# Shaping an antibody against a DUF4176 protein

The target was a DUF4176 domain-containing protein from Lactobacillales: MVESKQLLPLGSIVLLEEGLQKLIIVGRGAIYRDQVTQEEVFADYMGAIYPIGVNPETTIFFQNENIDRVIFRGFSDEEEERFMEVYGKWEQELTISKKRPE

The starting antibody Fv, numbered sequentially along each chain: VH: QVQLQQSGPGLVKPSQTLSLTCGISGDSASVTGQVWNWLRQSPSRGLEWLGRTYYNGVWKNDYAVSMKSRITINPDTSRNQFSLQLNSVTPEDTAVYYCARQKVGSIYGGRSYFDVWGRGTLVTVSS VL: QSVLTQPPSASGTPGQRVTISCSGSSSIIGRTKFNWYQQVPGKPPKLLIYYNNKRPSGVSDRFSGSKSGTSASLAISGLQSEDEADYYCEAYYRSVHSYVFGGGTKLTVL

Folding the sequences together gives this model.
């Protein structure tokens, strides 16, 4: 499993490349419709503005590759490890294109 | 149109503090509303980014790693300006110093560029 | 040495097309966006191209930019005497969390 993808735990706080605004990770593995291309796309993360939290109007979707800096790594235990195994299998079976990093 | 007016002394002795100020005017531009940077240019090292200040709910600074121990950038909202202080200067700090606005496509991340520059201030570090 | 490498000089005659290269080091990430600045002697840099290939308002369409992998290129068509200046590329480097400029290219119009 050397090549399995590793996602940050929920509650991690990050800056995206050239980002000025800290984001907190509140979701992982989102499938949504890109309003520009009208295609269904997959995002590694759903983020909210730190410290405000979830706001339906300001949800930010991004990929692992967009992360520039991890300010805080969230809580992780054996439940996270088991979840990541299930998530990895689920992701490998997806046929939906990942949205390209901006 | 946004304009940047630089001021400060052009001669500083070694081991002292270099201090410069950049005033912001035009188009109702505000030090609080955008991202403000200091850069410098010398014949031997070319253009170098030094750091920036901006407001995103609190005041934030980002500094180049090489400058981090000596640099301070401060906003002044009452005068609509921002300053550079560089401590413990040596002749290697001799350069033309620029203030500049950084335009950011998204505060969450992505793309940026320096779209408005001050005229530059030559600072010579010499005894 | 800059991590963004430009030729120190370039030249052309009026009306020609000239290109200026900007090569990133092996550590640059392929999705990096490049900006270009023109500097006339005695003046501050002026934004010429941003996000690889976009022109700000007021910049002639004789200037164009492109990117391939970790490298960028500035092209100037219909070369004019006022294009004689120094040209700098710039990019954000995640590895050092900093904005890095190339060494500059002095363009001479013959």

Every structure here, and every verdict on whether a change helped, hurt or preserved binding, was computed rather than measured.

## CDR-H3 and the target's E17–Q21 stretch

The first trial was heavy G110Y/R111E/S112R. Heavy G110 shared a backbone hydrogen bond with target E17, heavy R111 grazed target E18 and E102, and heavy S112 hydrogen-bonded to target E18 through both backbone and side chain. Introducing these swaps sharply lowered the predicted affinity, and the starting design remained the parent sequence. No reliable binding pose emerged. Bulk may have crowded the loop, or the new glutamate may have repelled its acidic neighbours.

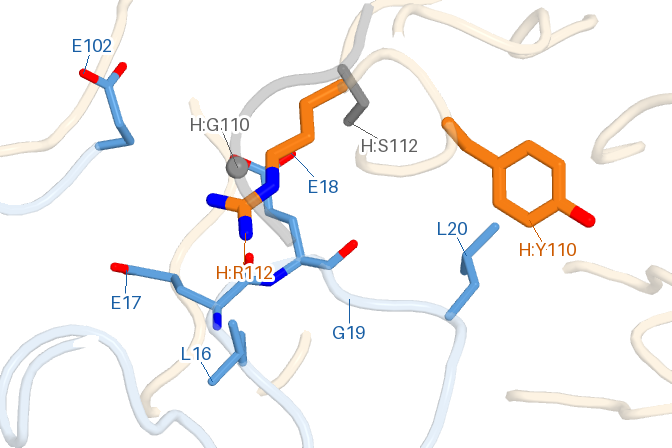
Heavy G110Y/S112R laid onto the parent's pose near target E17 and E18, with old side chains gray, new ones orange and target residues blue. Dashes in these pictures mark polar contacts in a single prediction; the text goes by what most predictions agree on, which may be fewer bonds.

Next came heavy V104I/G110L/S112T, which revisited two of those positions and enlarged a valine that brushed target L20. According to the prediction, this variant bound far worse than the parent sequence. It too lacked a dependable pose. Even modest branching might be awkward where a loop binds through its backbone, though no swap was tested alone.

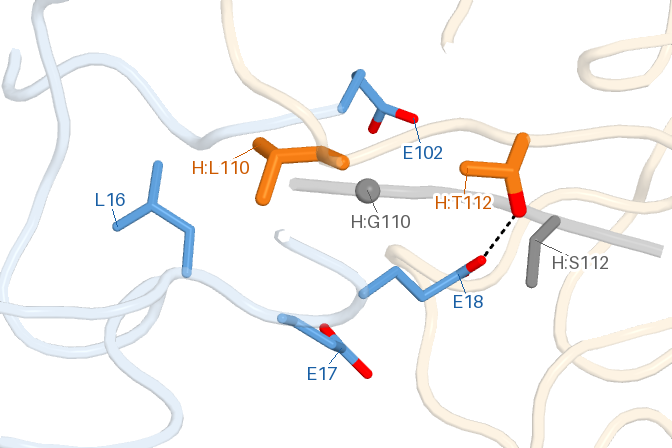
Heavy G110L/S112T near target L16, E17, E18 and E102.

Heavy Y108K was combined with light R94V/Y99H. Heavy Y108 lay against target Q21, I49 and I60. Light R94 hydrogen-bonded to the backbone of target I67 and leaned on target D68, while light Y99 skimmed target E18. The predicted effect was much weaker binding, and the model could not place the antibody with confidence. Lysine would seem a poor partner for isoleucines, and valine cannot supply arginine's side-chain hydrogen bond.

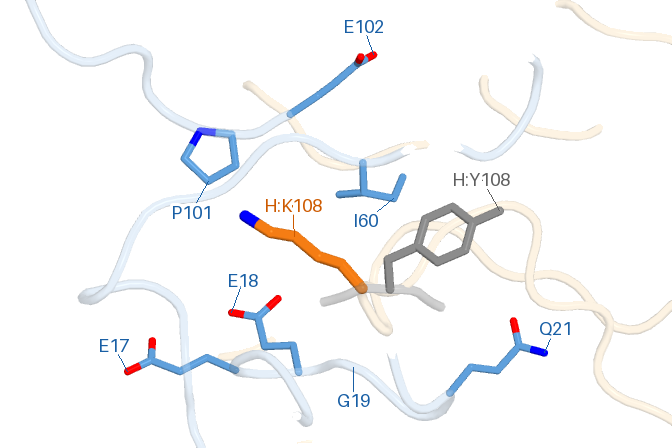
Heavy Y108K near target Q21 and I60.

In heavy Y54L/I107L/Y113M, the first two swaps replaced residues resting on target L20. Heavy I107 also formed backbone hydrogen bonds with target L20 and Q21, whereas heavy Y113 had no lasting contact. These swaps cut the predicted affinity steeply and left the pose uncertain. All the replacements were hydrophobic, so shape may have mattered more than greasiness.

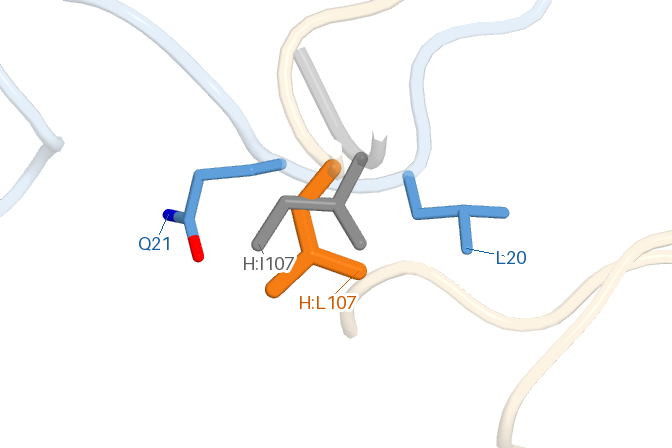
Heavy I107L beside target L20 and Q21.

## The light chain and target E17, E65 and D68

Heavy G109H came with light R31Y/R94Y. Heavy G109 lightly touched target L16 through G19. Light R31 formed a salt bridge with target E17, hydrogen-bonded to the backbone of target E65 and rested against that residue and target P101. Light R94 met target I67 and D68. The variant was predicted to bind much worse than the parent sequence, with no convincing pose. Removing positive charge from an acidic surface was a plausible cause, as was filling the glycine's space.

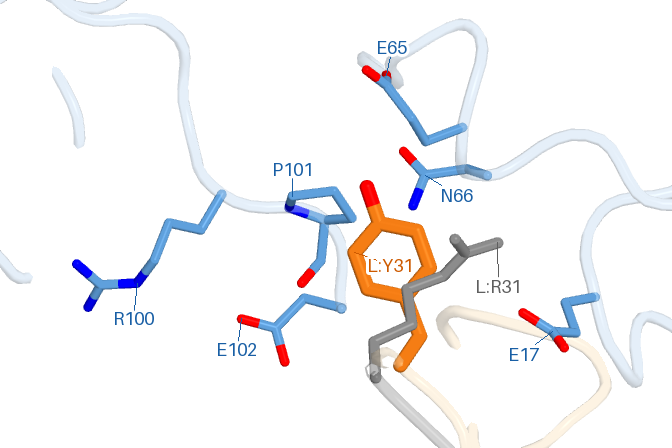
Light R31Y laid onto the parent's pose near target E17, E65 and P101.

The following trial joined heavy G110H to light R31T/Y92H. Besides the glycine and arginine facing target E17, it replaced a tyrosine that lay against target E18 and D68 and hydrogen-bonded to the latter. The expected result was far weaker binding, again without a trustworthy pose. Threonine could not preserve the salt bridge, but any of the swaps might have contributed.

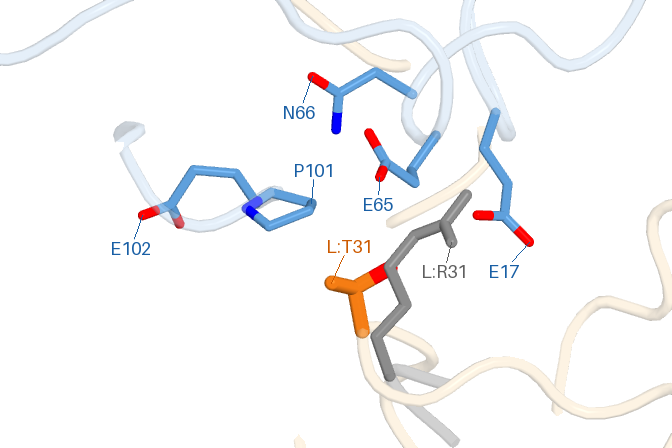
Light R31T laid onto the parent's pose near target E17, E65 and P101.

## Around target E18

Heavy R111G removed a side chain that made only glancing contact with target E18 and E102. Introducing it raised the predicted affinity, and this variant became the parent sequence. The glycine still brushed target E18. Light R94 gained a hydrogen bond to the backbone of target E65, while heavy G110 lost its bond to target E17. That trade did not clearly explain the gain, though glycine may have let the loop settle more comfortably.

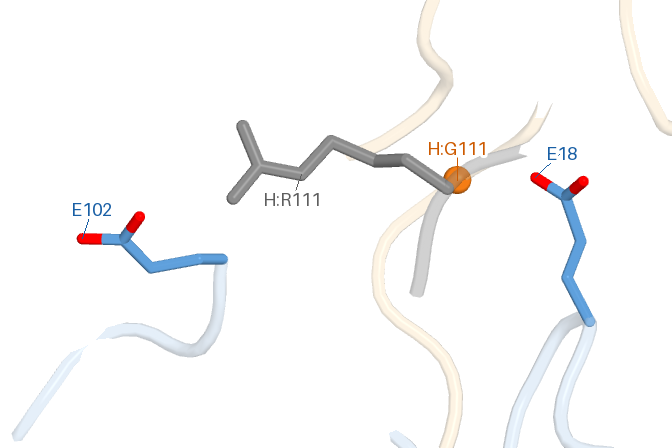
Heavy R111G near target E18 and E102.

Heavy Y108E/G110N/S112A followed. In the new parent, heavy Y108 covered target Q21, L23, I49 and I60, heavy G110 skimmed target E17 and E102, and heavy S112 still held target E18. By the prediction, this variant bound far worse, and its pose was unresolved. Placing a charge against a largely hydrophobic patch and deleting the serine's hydroxyl could both have been costly.

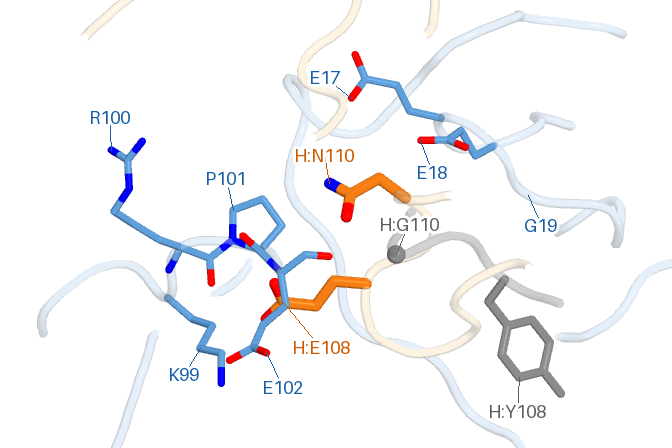
Heavy Y108E/G110N laid onto the parent's pose near target E17, E18 and E102.

Heavy R52L/S112N was tried with light Y99H. Heavy R52 only grazed target L20, but heavy S112 and light Y99 both now hydrogen-bonded to target E18, with the tyrosine also pressed against it. The computed effect was a large loss of binding, and no firm pose was found. Asparagine and histidine can donate hydrogen bonds, but perhaps not from the positions this glutamate required.

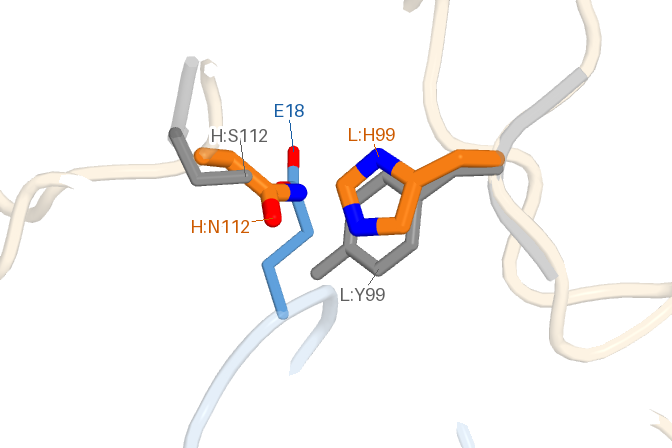
Heavy S112N and light Y99H laid onto the parent's pose beside target E18.

Heavy G111E put a side chain back where glycine brushed target E18. It greatly lowered the predicted affinity, leaving no credible pose. Repulsion from target E18 and E102 was a reasonable explanation. Since glycine had also beaten arginine, this position seemed to prefer no side chain, and to tolerate a negative one least.

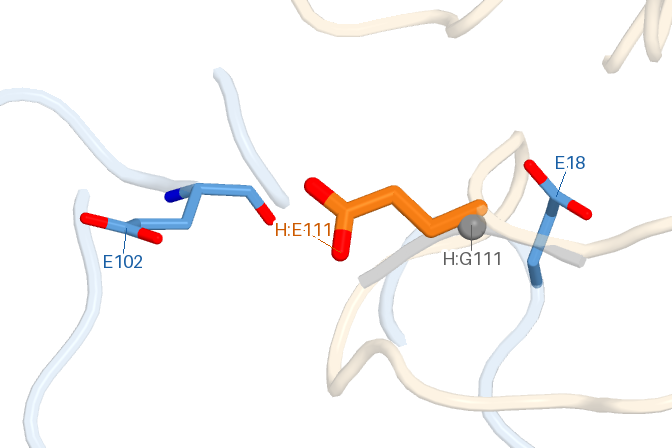
Heavy G111E laid onto the parent's pose near target E18 and E102.

Light Y99W enlarged the aromatic residue that touched and hydrogen-bonded to target E18. This variant was modelled as binding far worse than the parent sequence, and could not be placed reliably. The larger ring may have fitted poorly in these particular surroundings.

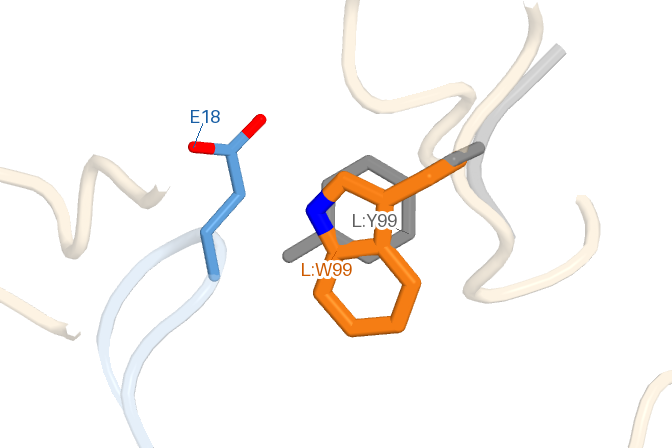
Light Y99W beside target E18.

Heavy G105K was then combined with light R94K/Y99W. Heavy G105 had no persistent contact, and light Y99 held target E18. Light R94 by now formed a salt bridge with target E17 and hydrogen bonds to the backbones of target E65 and I67. The predicted effect was stronger binding, so all three swaps entered the parent sequence.

Light K94 kept the arginine's interactions and also lay against target D68, while light W99 preserved the contacts with target E18. Heavy K105 just reached target E102, and heavy G110 regained its backbone bond to target E17. The tryptophan's effect evidently depended on its companions, although which lysine mattered was not isolated.

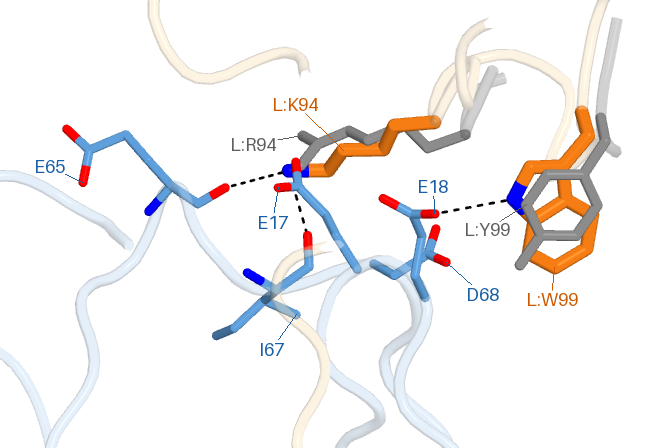
Light R94K/Y99W among target E17, E18, E65, I67 and D68.

## CDR-H2 and target L20 and K22

Heavy Y54L/N56H was paired with light K94Y. Heavy Y54 rested on target L20, heavy N56 hydrogen-bonded to that leucine's backbone, and light K94 linked target E17, E65, I67 and D68. These swaps sharply reduced the predicted affinity, and no dependable pose remained. They may have loosened both chains' holds at once, and tyrosine could not replace the lysine's salt bridge.

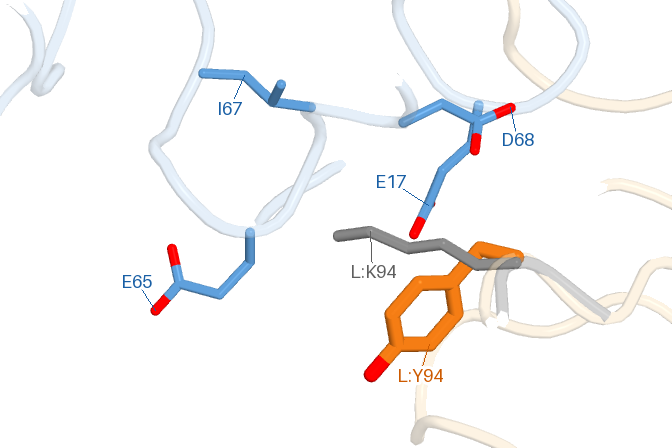
Light K94Y laid onto the parent's pose near target E17, E65, I67 and D68.

Heavy Y55F/K60N came with light G30D. Neither heavy Y55 nor light G30 touched the target consistently, while heavy K60 sat near the like charge of target K22. According to the prediction, the variant bound better, and it became the parent sequence. None of the new residues made a steady contact. Elsewhere, heavy V35 settled against target L20, and light W99 stopped packing against target E18 but kept its hydrogen bond. Relief of the lysine–lysine repulsion was a plausible reason, though it was never tested separately.

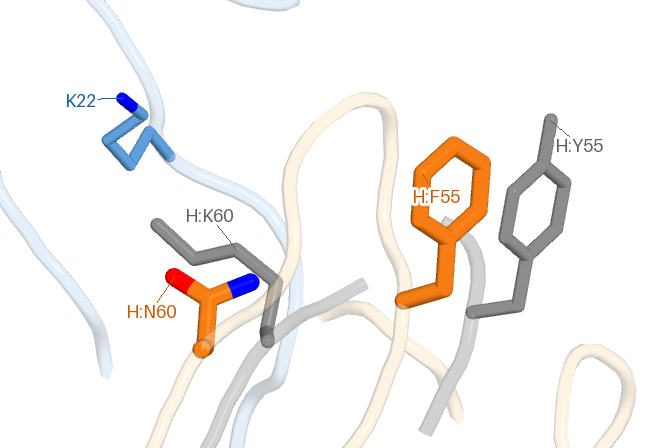
Heavy Y55F/K60N near target K22.

## The contacts of CDR-H3 and CDR-L1

Heavy Y108L was tried with light R31S/K94R. The tyrosine spanned target Q21, L23, I49 and I60, light R31 gripped target E17 and E65, and light K94 met target E17, E65, I67 and D68. The expected effect was weaker binding, so the parent sequence stayed.

Heavy L108 no longer reached target I49. Light S31 touched target P101 and E102 in place of the arginine's partners, and light R94 kept the polar bonds but lost target D68. Heavy V35 also left target L20. The reduced coverage and missing salt bridge probably shared the blame.

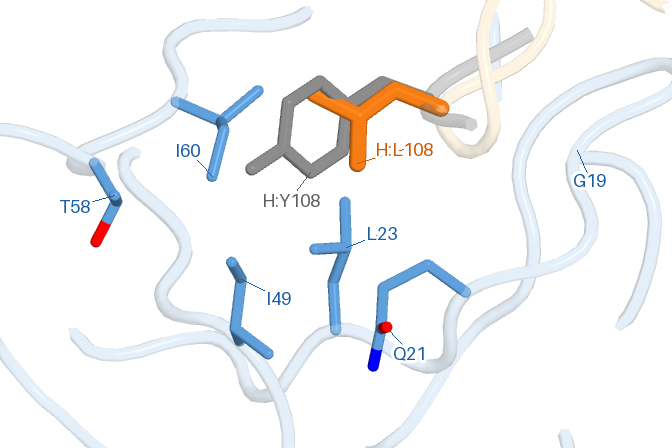
Heavy Y108L near target Q21, L23, I49 and I60.

Heavy S106V changed a residue that only skimmed target E18. Introducing it lowered the predicted affinity by a large margin. The valine grazed target Q21 instead, and neighbouring heavy I107 lost its backbone bonds to target L20 and Q21, along with its packing on the latter. New contacts, from heavy I107 to target I60 and from heavy R52 and light W99 to target E18, did not compensate. The branched side chain probably shifted the loop out of alignment.

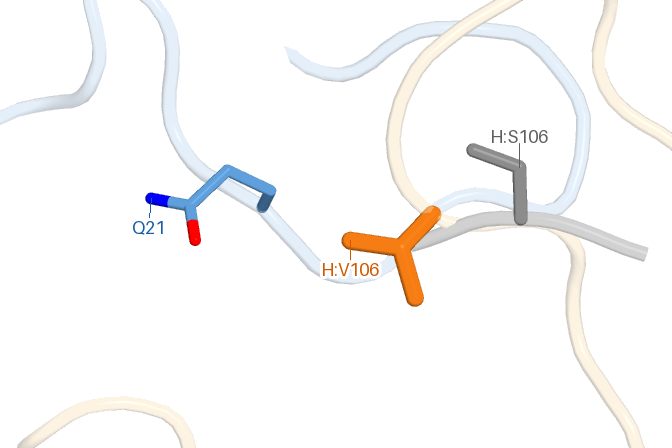
Heavy S106V beside target Q21.

Light R31T, on its own, replaced the arginine that formed a salt bridge with target E17 and hydrogen-bonded to the backbone of target E65. This variant was predicted to bind worse than the parent sequence and was set aside. Threonine touched only target P101, suggesting that the position needed arginine's reach and charge.

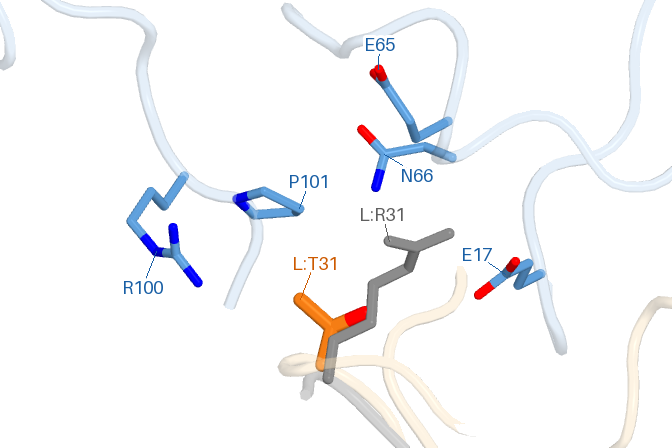
Light R31T near target E17, E65 and P101.

## What this target wants

The best design carried heavy Y55F/K60N/G105K/R111G and light G30D/R94K/Y99W. It had a confidently modelled interface and was predicted to bind far better than the starting antibody.

Its sequence was: VH: QVQLQQSGPGLVKPSQTLSLTCGISGDSASVTGQVWNWLRQSPSRGLEWLGRTYFNGVWNNDYAVSMKSRITINPDTSRNQFSLQLNSVTPEDTAVYYCARQKVKSIYGGGSYFDVWGRGTLVTVSS VL: QSVLTQPPSASGTPGQRVTISCSGSSSIIDRTKFNWYQQVPGKPPKLLIYYNNKRPSGVSDRFSGSKSGTSASLAISGLQSEDEADYYCEAYYKSVHSWVFGGGTKLTVL

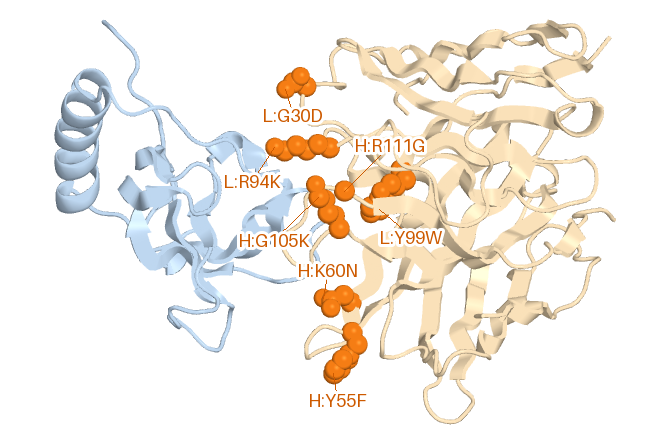
The final complex, with the target pale blue, the binder pale orange and side chains that differ from the start as orange spheres.

The predictions favored a CDR-H3 that met the target backbone to backbone, with heavy I107 bonded to target L20 and Q21, and heavy G110 to target E17. Small residues suited this loop: serine at heavy 106 and glycine at heavy 111, with support from combined swaps for keeping heavy G110 and S112.

On the hydrophobic side, they favored the broad ring of heavy Y108 over target L23, I49 and I60. Heavy V35, Y54 and V104 surrounded target L20, and heavy N56 bonded to its backbone.

On the acidic side, they favored long, positive side chains at light 31 and 94, facing target E17. Hydrogen-bonding partners served the other carboxylates: heavy S112 and light W99 for target E18, and light Y92 and H97 for target D68.

The predictions argued against valine at heavy 106, negative charge at heavy 111, shortening light R31 and introducing light W99 without its accompanying swaps. Less certainly, they also disfavored bulk at heavy 110, charge at heavy 108 and a positive residue facing target K22.